Biochemist: The target is a polymerase beta nucleotidyltransferase domain-containing protein from unclassified candidate division NC10.

Target sequence: MPDRKPWTLDEIRERLAPHLKAAGARRAIIFGSYARGEADAWSDLDLVIIADTSLPFPERFKSFRGVFEAYRRAMEILVYTPDEFSHMIEAENPFIEQVLKDGVTIYEG

Starting nanobody, numbered sequentially rather than by an antibody scheme: EVQLLESGGGEVQPGGSLRLSCAASGFTSRYSLESWYRQAPGKQREWVSTINFSGITFYAESVKGRFTISRDNAKNTLYLQMSSLRAEDTAVYYCAKIDARLRVDGGPLESWGQGTLVTVKP

Predicted complex (target, then binder):
């Protein structure tokens, strides 16, 4: 049975912040429909996470499985190192520019 | 189900170049991570390179500056341009699509090609 309402941003911050901290996130930014206030019960929670990691890019989200278990709904997790994030900002990457424009930071360590 | 077919492998001299292709058919998620991996005889499969949906590229340290990943969206084809090839690059190369979404009903989906052999002569 699907949930009747999306979580509020305050619920997301309160419930997910301890798990983001425990997994080593330096910063977590919501983007997409949750950031725009357009989420419904079926919307993915879309996250950009900044963290130190030596893992190959496609494997990095696995370090944050505890966040998924706390949320227990559909989510997308993209993990960048601080250097990668800074470089994408300097290069004016359109995706990262949109994340910075519309995104909502929910954790900063 | 996504089906992936690699091509472009072969034998090359040290310092030479090859371009690998990976044709995809079937459904593609907007957040699919398209990657190349390789496996040398007797070794574990290792990650080589990834391109994400927005065109951001990532490389293993061992191939930085020598390999370039790219994508042709119109042909639904992933490429790996390899240059300055060394004997250590000899391996079976695999393309992969990894959907990094976590959902209530399961983890991410992975699709792999059958591989194409690259041999760099000693």
């Amino acid at each position: 049975m699907p949930d009747r309402k999306p979580w509020t941003l305050d619920e997301i911050r309160e419930r997910l912040a301890p798990h983001l901290k425990a997994a080593g996130a330096r910063r977590a930014i919501i983007f997409g429909s949750y950031a725009r206030g357009e989420a419904d019960a079926w919307s993915d929670l879309d996250l950009v996470i900044i963290a130190d990691t030596s893992l190959p890019f496609p494997e990095r989200f696995k370090s944050f499985r505890g966040v998924f278990e706390a949320y227990r709904r559909a989510m997308e997790i993209l993990v960048y190192t601080p250097d990668e994030f800074s470089h994408m900002i300097e290069a004016e990457n359109p995706f990262i520019e949109q994340v910075l424009k519309d995104g909502v930071t929910i954790y900063e360590g | 189900e996504v089906q992936l077919l690699e091509s472009g492998g072969g034998e090359v001299q040290p310092g030479g170049s090859l371009r690998l292709s990976c044709a995809a058919s079937g459904f593609t998620s907007r957040y699919s991570l398209e990657s190349w991996y390789r496996q040398a005889p007797g070794k574990q499969r290792e990650w080589v390179s990834t391109i994400n949906f927005s065109g951001i590229t990532f490389y293993a340290e061992s191939v930085k500056g020598r390999f370039t990943i790219s994508r042709d969206n119109a042909k639904n084809t992933l490429y790996l341009q390899m240059s300055s090839l060394r004997a250590e690059d000899t391996a079976v190369y695999y393309c992969a699509k990894i959907d990094a979404r976590l959902r209530v009903d399961g983890g991410p989906l992975e699709s792999w090609g059958q591989g194409t052999l690259v041999t760099v002569k000693p």

Structural biologist: All structures and binding changes here are computed, not measured.

Biochemist: Suppose we introduce Tyr31His/Ala100Lys. What happens to binding?

Structural biologist: Tyr31 in CDR1 rests against target Glu76, and Ala100 in CDR3 against target Phe61. Predicted binding stays put, so the starting design remains our baseline. His31 hydrogen-bonds to target Glu76, while Lys100 leaves Phe61 for target Leu78 and a salt bridge with Glu76. The polar gains may only offset the cost of shedding water.

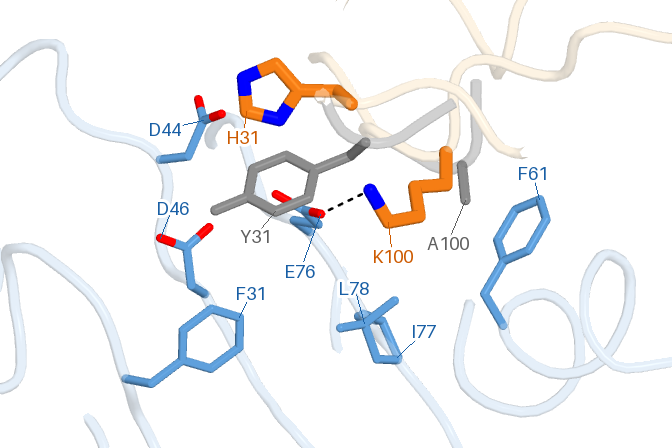
Tyr31His/Ala100Lys, with old side chains gray and new ones orange, near target Phe61, Glu76 and Leu78 in blue. Here and below, any dashes link polar atoms that lie close in one sampled model; the discussion ignores those that don't recur across predictions.

Biochemist: Tighter or looser after Ala100Met, at that same contact with target Phe61?

Structural biologist: Much tighter, by prediction, and this becomes the baseline. Met100 keeps the contact, while binder Arg101 now reaches target Asp44, and binder Leu102 adds packing with target Met75 and Ile77. A longer, flexible nonpolar chain probably fits the aromatic surface better and settles the surrounding loop.

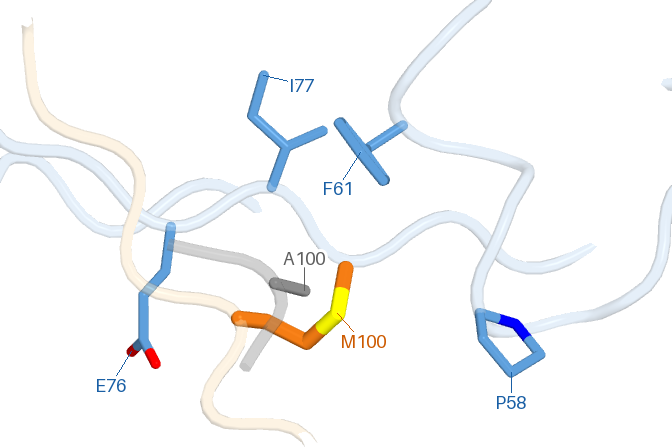
Ala100Met beside target Pro58, Phe61, Glu76 and Ile77.

Biochemist: How does Thr50Val fare against that baseline?

Structural biologist: Thr50 in CDR2 only grazes target Phe57 and Pro58. The mutant is predicted to fare worse. Yet valine sits against both, binder Arg30 gains a salt bridge to target Asp46, and binder Tyr31 a hydrogen bond to target Asp44. These contacts don't explain the loss.

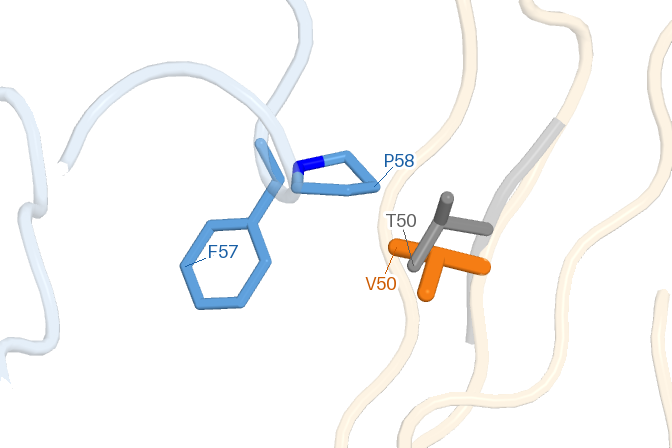
Thr50Val beside target Phe57 and Pro58.

Biochemist: What happens with Ser54Met/Ile56Leu?

Structural biologist: In CDR2, Ser54 brushes target Asn93 and Phe95, and Ile56 meets target Met88. Predicted binding decreases. Met54 lies against target Pro94 and Phe95, and Leu56 against target Tyr80 and Met88. The loop may accommodate extra bulk poorly, though I can't separate the two mutations.

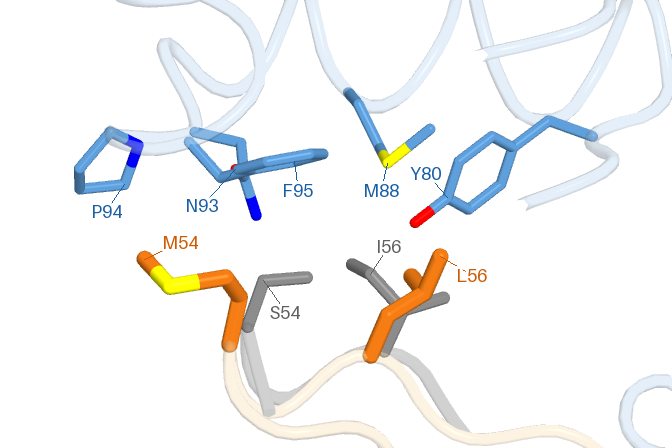
Ser54Met/Ile56Leu near target Tyr80, Met88, Pro94 and Phe95.

Biochemist: Tighter or looser after Phe58Asn/Arg101Gln?

Structural biologist: Phe58 in CDR2 leans on target Phe57 and Glu84, and Arg101 in CDR3 forms a salt bridge with target Asp44. Looser, in the model. Asn58 retains only Phe57, which binder Thr50 now also meets, and Gln101 merely skims target Ala74 and Met75. Losing either the ring or the charge pair could be responsible.

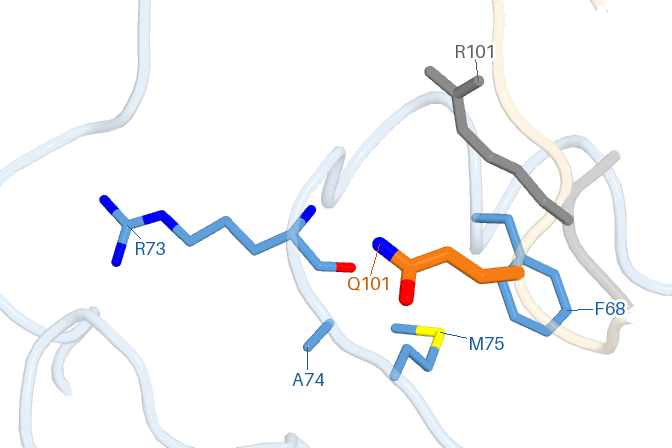
Arg101Gln near target Ala74 and Met75, with the old binder laid onto the new pose.

Biochemist: How does the Ser54Thr/Phe58Trp mutant compare?

Structural biologist: Ser54 lightly touches target Asn93 and Phe95, while Phe58 contacts target Phe57 and Glu84. The prediction is that it fares worse. Thr54 rests on Phe95, and Trp58 keeps both partners, adding target Tyr80 and a hydrogen bond to Glu84. With contacts only growing, the cause is unclear.

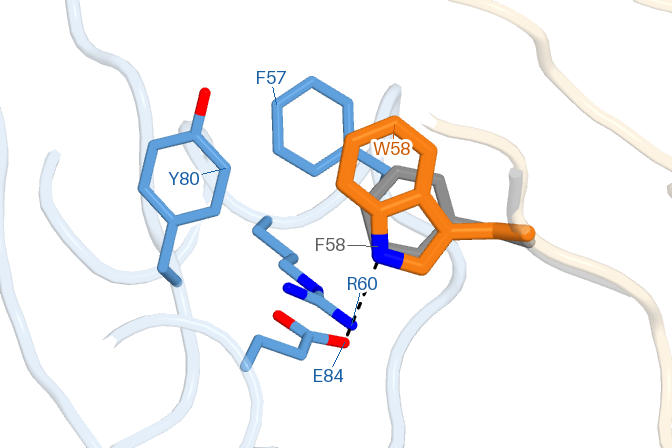
Phe58Trp among target Phe57, Arg60, Tyr80 and Glu84.

Biochemist: Say we introduce Leu102Met. What happens?

Structural biologist: Leu102 in CDR3 nestles among target Phe61, Phe68, Met75 and Ile77, with a backbone-to-backbone hydrogen bond to Met75. Computed binding decreases. Methionine preserves all of this except the Ile77 contact. Branched leucine may match this hydrophobic patch better, with less flexibility to lose on binding.

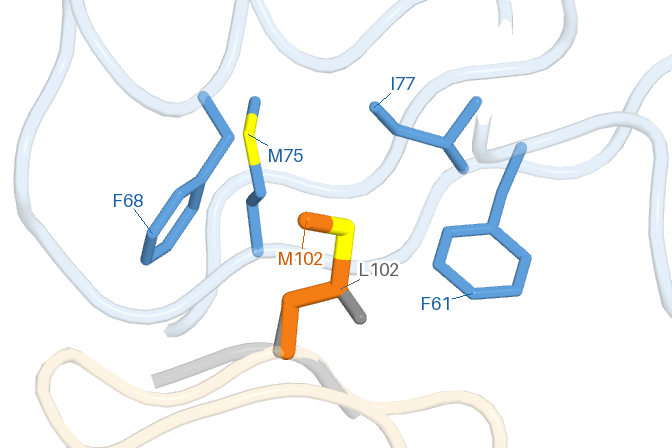
Leu102Met among target Phe61, Phe68, Met75 and Ile77.

Biochemist: Tighter or looser when Arg101Phe replaces the salt-bridge partner of target Asp44?

Structural biologist: Looser, as modelled. The ring lies against target Asp44, Ala74 and Glu76 but cannot pair with either acid. That suggests charge matters more than packing here.

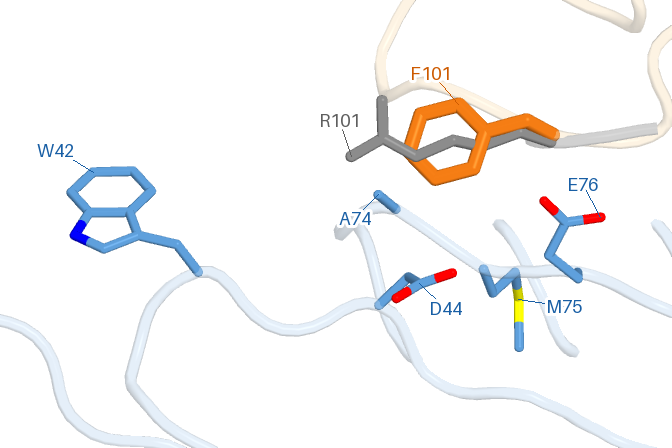
Arg101Phe near target Asp44, Ala74 and Glu76.

Biochemist: How does Arg101Ala/Leu102Asp fare?

Structural biologist: Arg101 pairs with target Asp44, and Leu102 fills the patch around target Phe61 and Phe68. It is predicted to fare far worse. No reliable bound arrangement emerges, so I can't describe new contacts. Removing a salt bridge while pushing a carboxylate toward a greasy surface is a plausible cause.

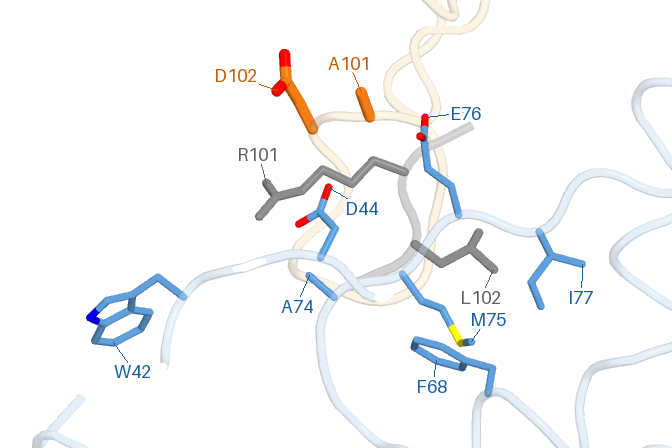
Arg101Ala/Leu102Asp laid onto the earlier design's pose, near target Asp44, Phe68, Met75 and Ile77.

Biochemist: What does Ser54His/Phe58Tyr do to binding?

Structural biologist: Ser54 sits at the edge of target Asn93 and Phe95, and Phe58 against target Phe57 and Glu84. Predicted binding decreases sharply. His54 meets Phe95, while Tyr58 keeps Phe57 and loses Glu84. Crowding by the histidine or an awkwardly placed hydroxyl could contribute, but neither mutation appears alone.

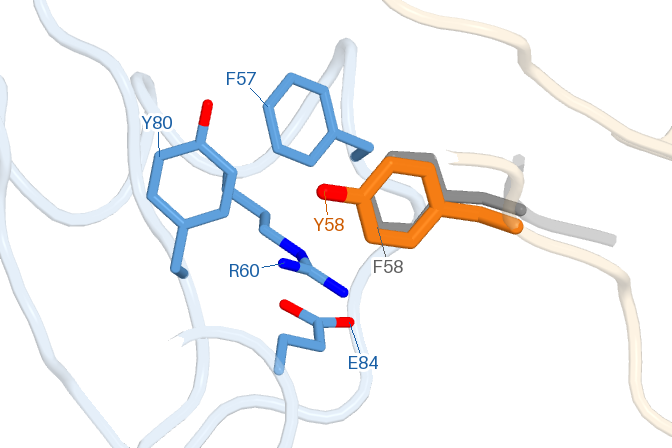
Phe58Tyr among target Phe57, Arg60, Tyr80 and Glu84.

Biochemist: Tighter or looser after Met100His, where methionine rests on target Phe61?

Structural biologist: Looser, the model says. Histidine touches target Pro58 and Phe61 and hydrogen-bonds to the Pro58 backbone. A rigid, polar ring probably suits this nonpolar spot less well than methionine does, even with that bond.

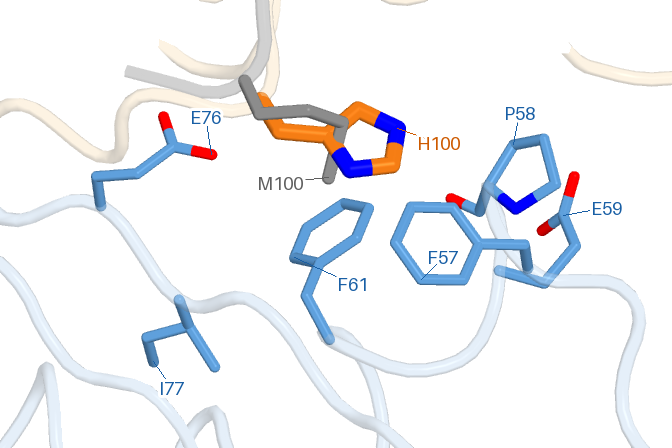
Met100His near target Pro58, Phe61 and Glu76.

Biochemist: How does Tyr31Arg compare with the baseline?

Structural biologist: Tyr31 currently lies against target Phe31 and Glu76. The mutant fares better in the prediction and is carried forward. Arg31 forms salt bridges with target Asp46 and Glu76. Its long, positive side chain likely complements both acids in a way tyrosine cannot.

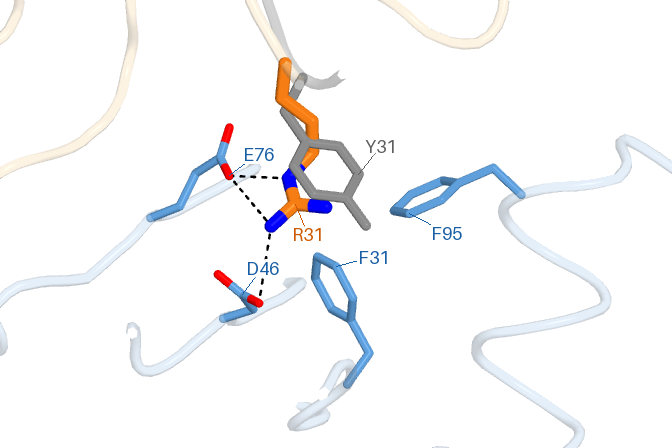
Tyr31Arg near target Phe31, Asp46 and Glu76.

Biochemist: What happens if we add Arg103Thr?

Structural biologist: Arg103 in CDR3 makes only glancing contact with target Phe68 and Ala74. Predicted binding increases, giving a new baseline. Thr103 settles on Ala74, binder Val104 reaches target Arg72, and binder Ser54 gains a backbone hydrogen bond with target Asn93, although binder Leu102 loses target Ile77. The shorter side chain may let the nanobody seat itself better overall.

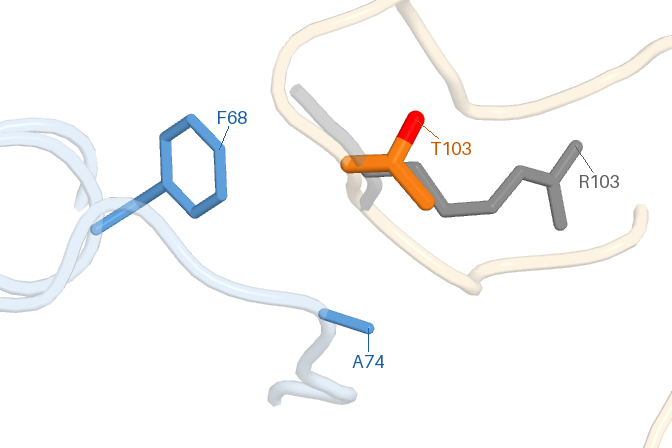
Arg103Thr beside target Phe68 and Ala74.

Biochemist: Tighter or looser after Ile98Thr?

Structural biologist: Ile98 in CDR3 touches target Pro58. Neither, really, by prediction, so the baseline stands. Thr98 has no consistent target partner, and binder Met100 also loses its contact with Pro58. That bit of packing apparently contributes little.

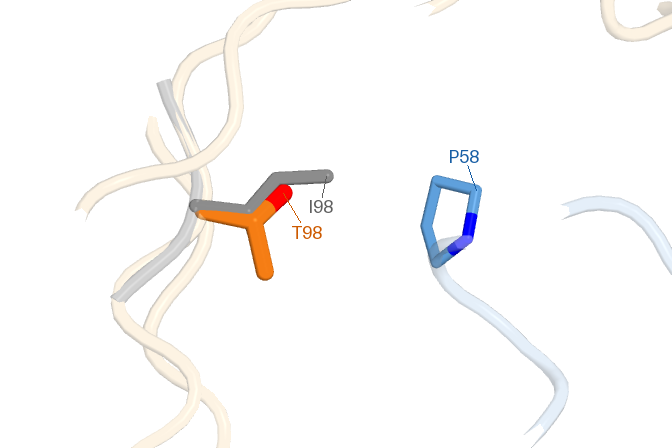
Ile98Thr beside target Pro58.

Biochemist: How does Ser54Gly/Ile56Ala fare?

Structural biologist: Ser54 has its backbone bond to target Asn93 and rests on target Phe95, while Ile56 contacts target Met88 and Asn93. It is predicted to fare better and becomes the baseline. Gly54 keeps the hydrogen bond and Ala56 keeps Met88. Elsewhere, binder Arg30 gains a salt bridge to target Asp44, and binder Thr50 meets target Phe57. Trimming the loop may allow a closer fit, but the credit belongs to the pair.

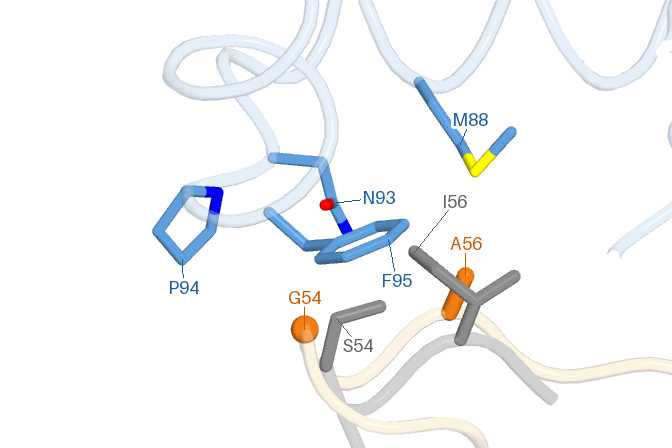
Ser54Gly/Ile56Ala near target Met88, Asn93 and Phe95.

Biochemist: What happens to binding with Leu33Asn?

Structural biologist: Leu33 in CDR1 covers target Phe57 and Pro58. Computed binding decreases, so leucine stays. Asn33 holds on to Phe57 alone, and its polar amide is probably a poor match for that hydrophobic surface.

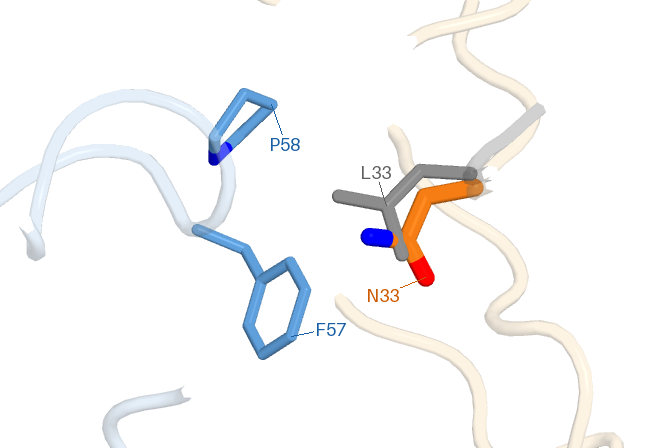
Leu33Asn beside target Phe57 and Pro58.

Biochemist: Which design comes out best overall?

Structural biologist: The one carrying Tyr31Arg/Ser54Gly/Ile56Ala/Ala100Met/Arg103Thr. It is predicted to bind far better than the start, with a confidently modelled interface.

Its sequence: EVQLLESGGGEVQPGGSLRLSCAASGFTSRRSLESWYRQAPGKQREWVSTINFGGATFYAESVKGRFTISRDNAKNTLYLQMSSLRAEDTAVYYCAKIDMRLTVDGGPLESWGQGTLVTVKP

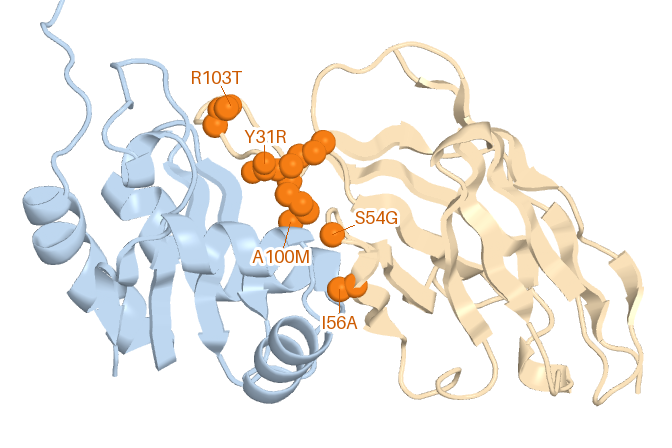
The whole final complex, with the target pale blue, the binder pale orange and side chains that differ from the start as orange spheres.

Biochemist: So what does this target want from a binder?

Structural biologist: The predictions favor hydrophobic packing flanked by positive charge. In CDR3, they favor flexible, nonpolar Met100 on target Phe61, the largest single gain, and Leu102 against target Phe61 and Phe68, its backbone bonded to target Met75. Binder Leu33 and Phe58 cover the patch around target Phe57. Binder Trp47 and Phe53 add packing and Asn52 hydrogen-bonds to target Tyr80, though no mutant probes those three.

For the target's acidic Asp44, Asp46 and Glu76, the favored design supplies arginines at binder positions 30, 31 and 101. The predictions also prefer small residues at binder positions 54 and 56, taken together, and compact threonine at 103.

They argue against polar replacements for binder Leu33 or Met100, removing the charge of Arg101, and even the conservative Thr50Val and Leu102Met. Mutants that enlarge position 54, replace Phe58 or put an acid at 102 also lose predicted binding, though always alongside another mutation. Extra contacts alone are a poor guide to what the predictions favor.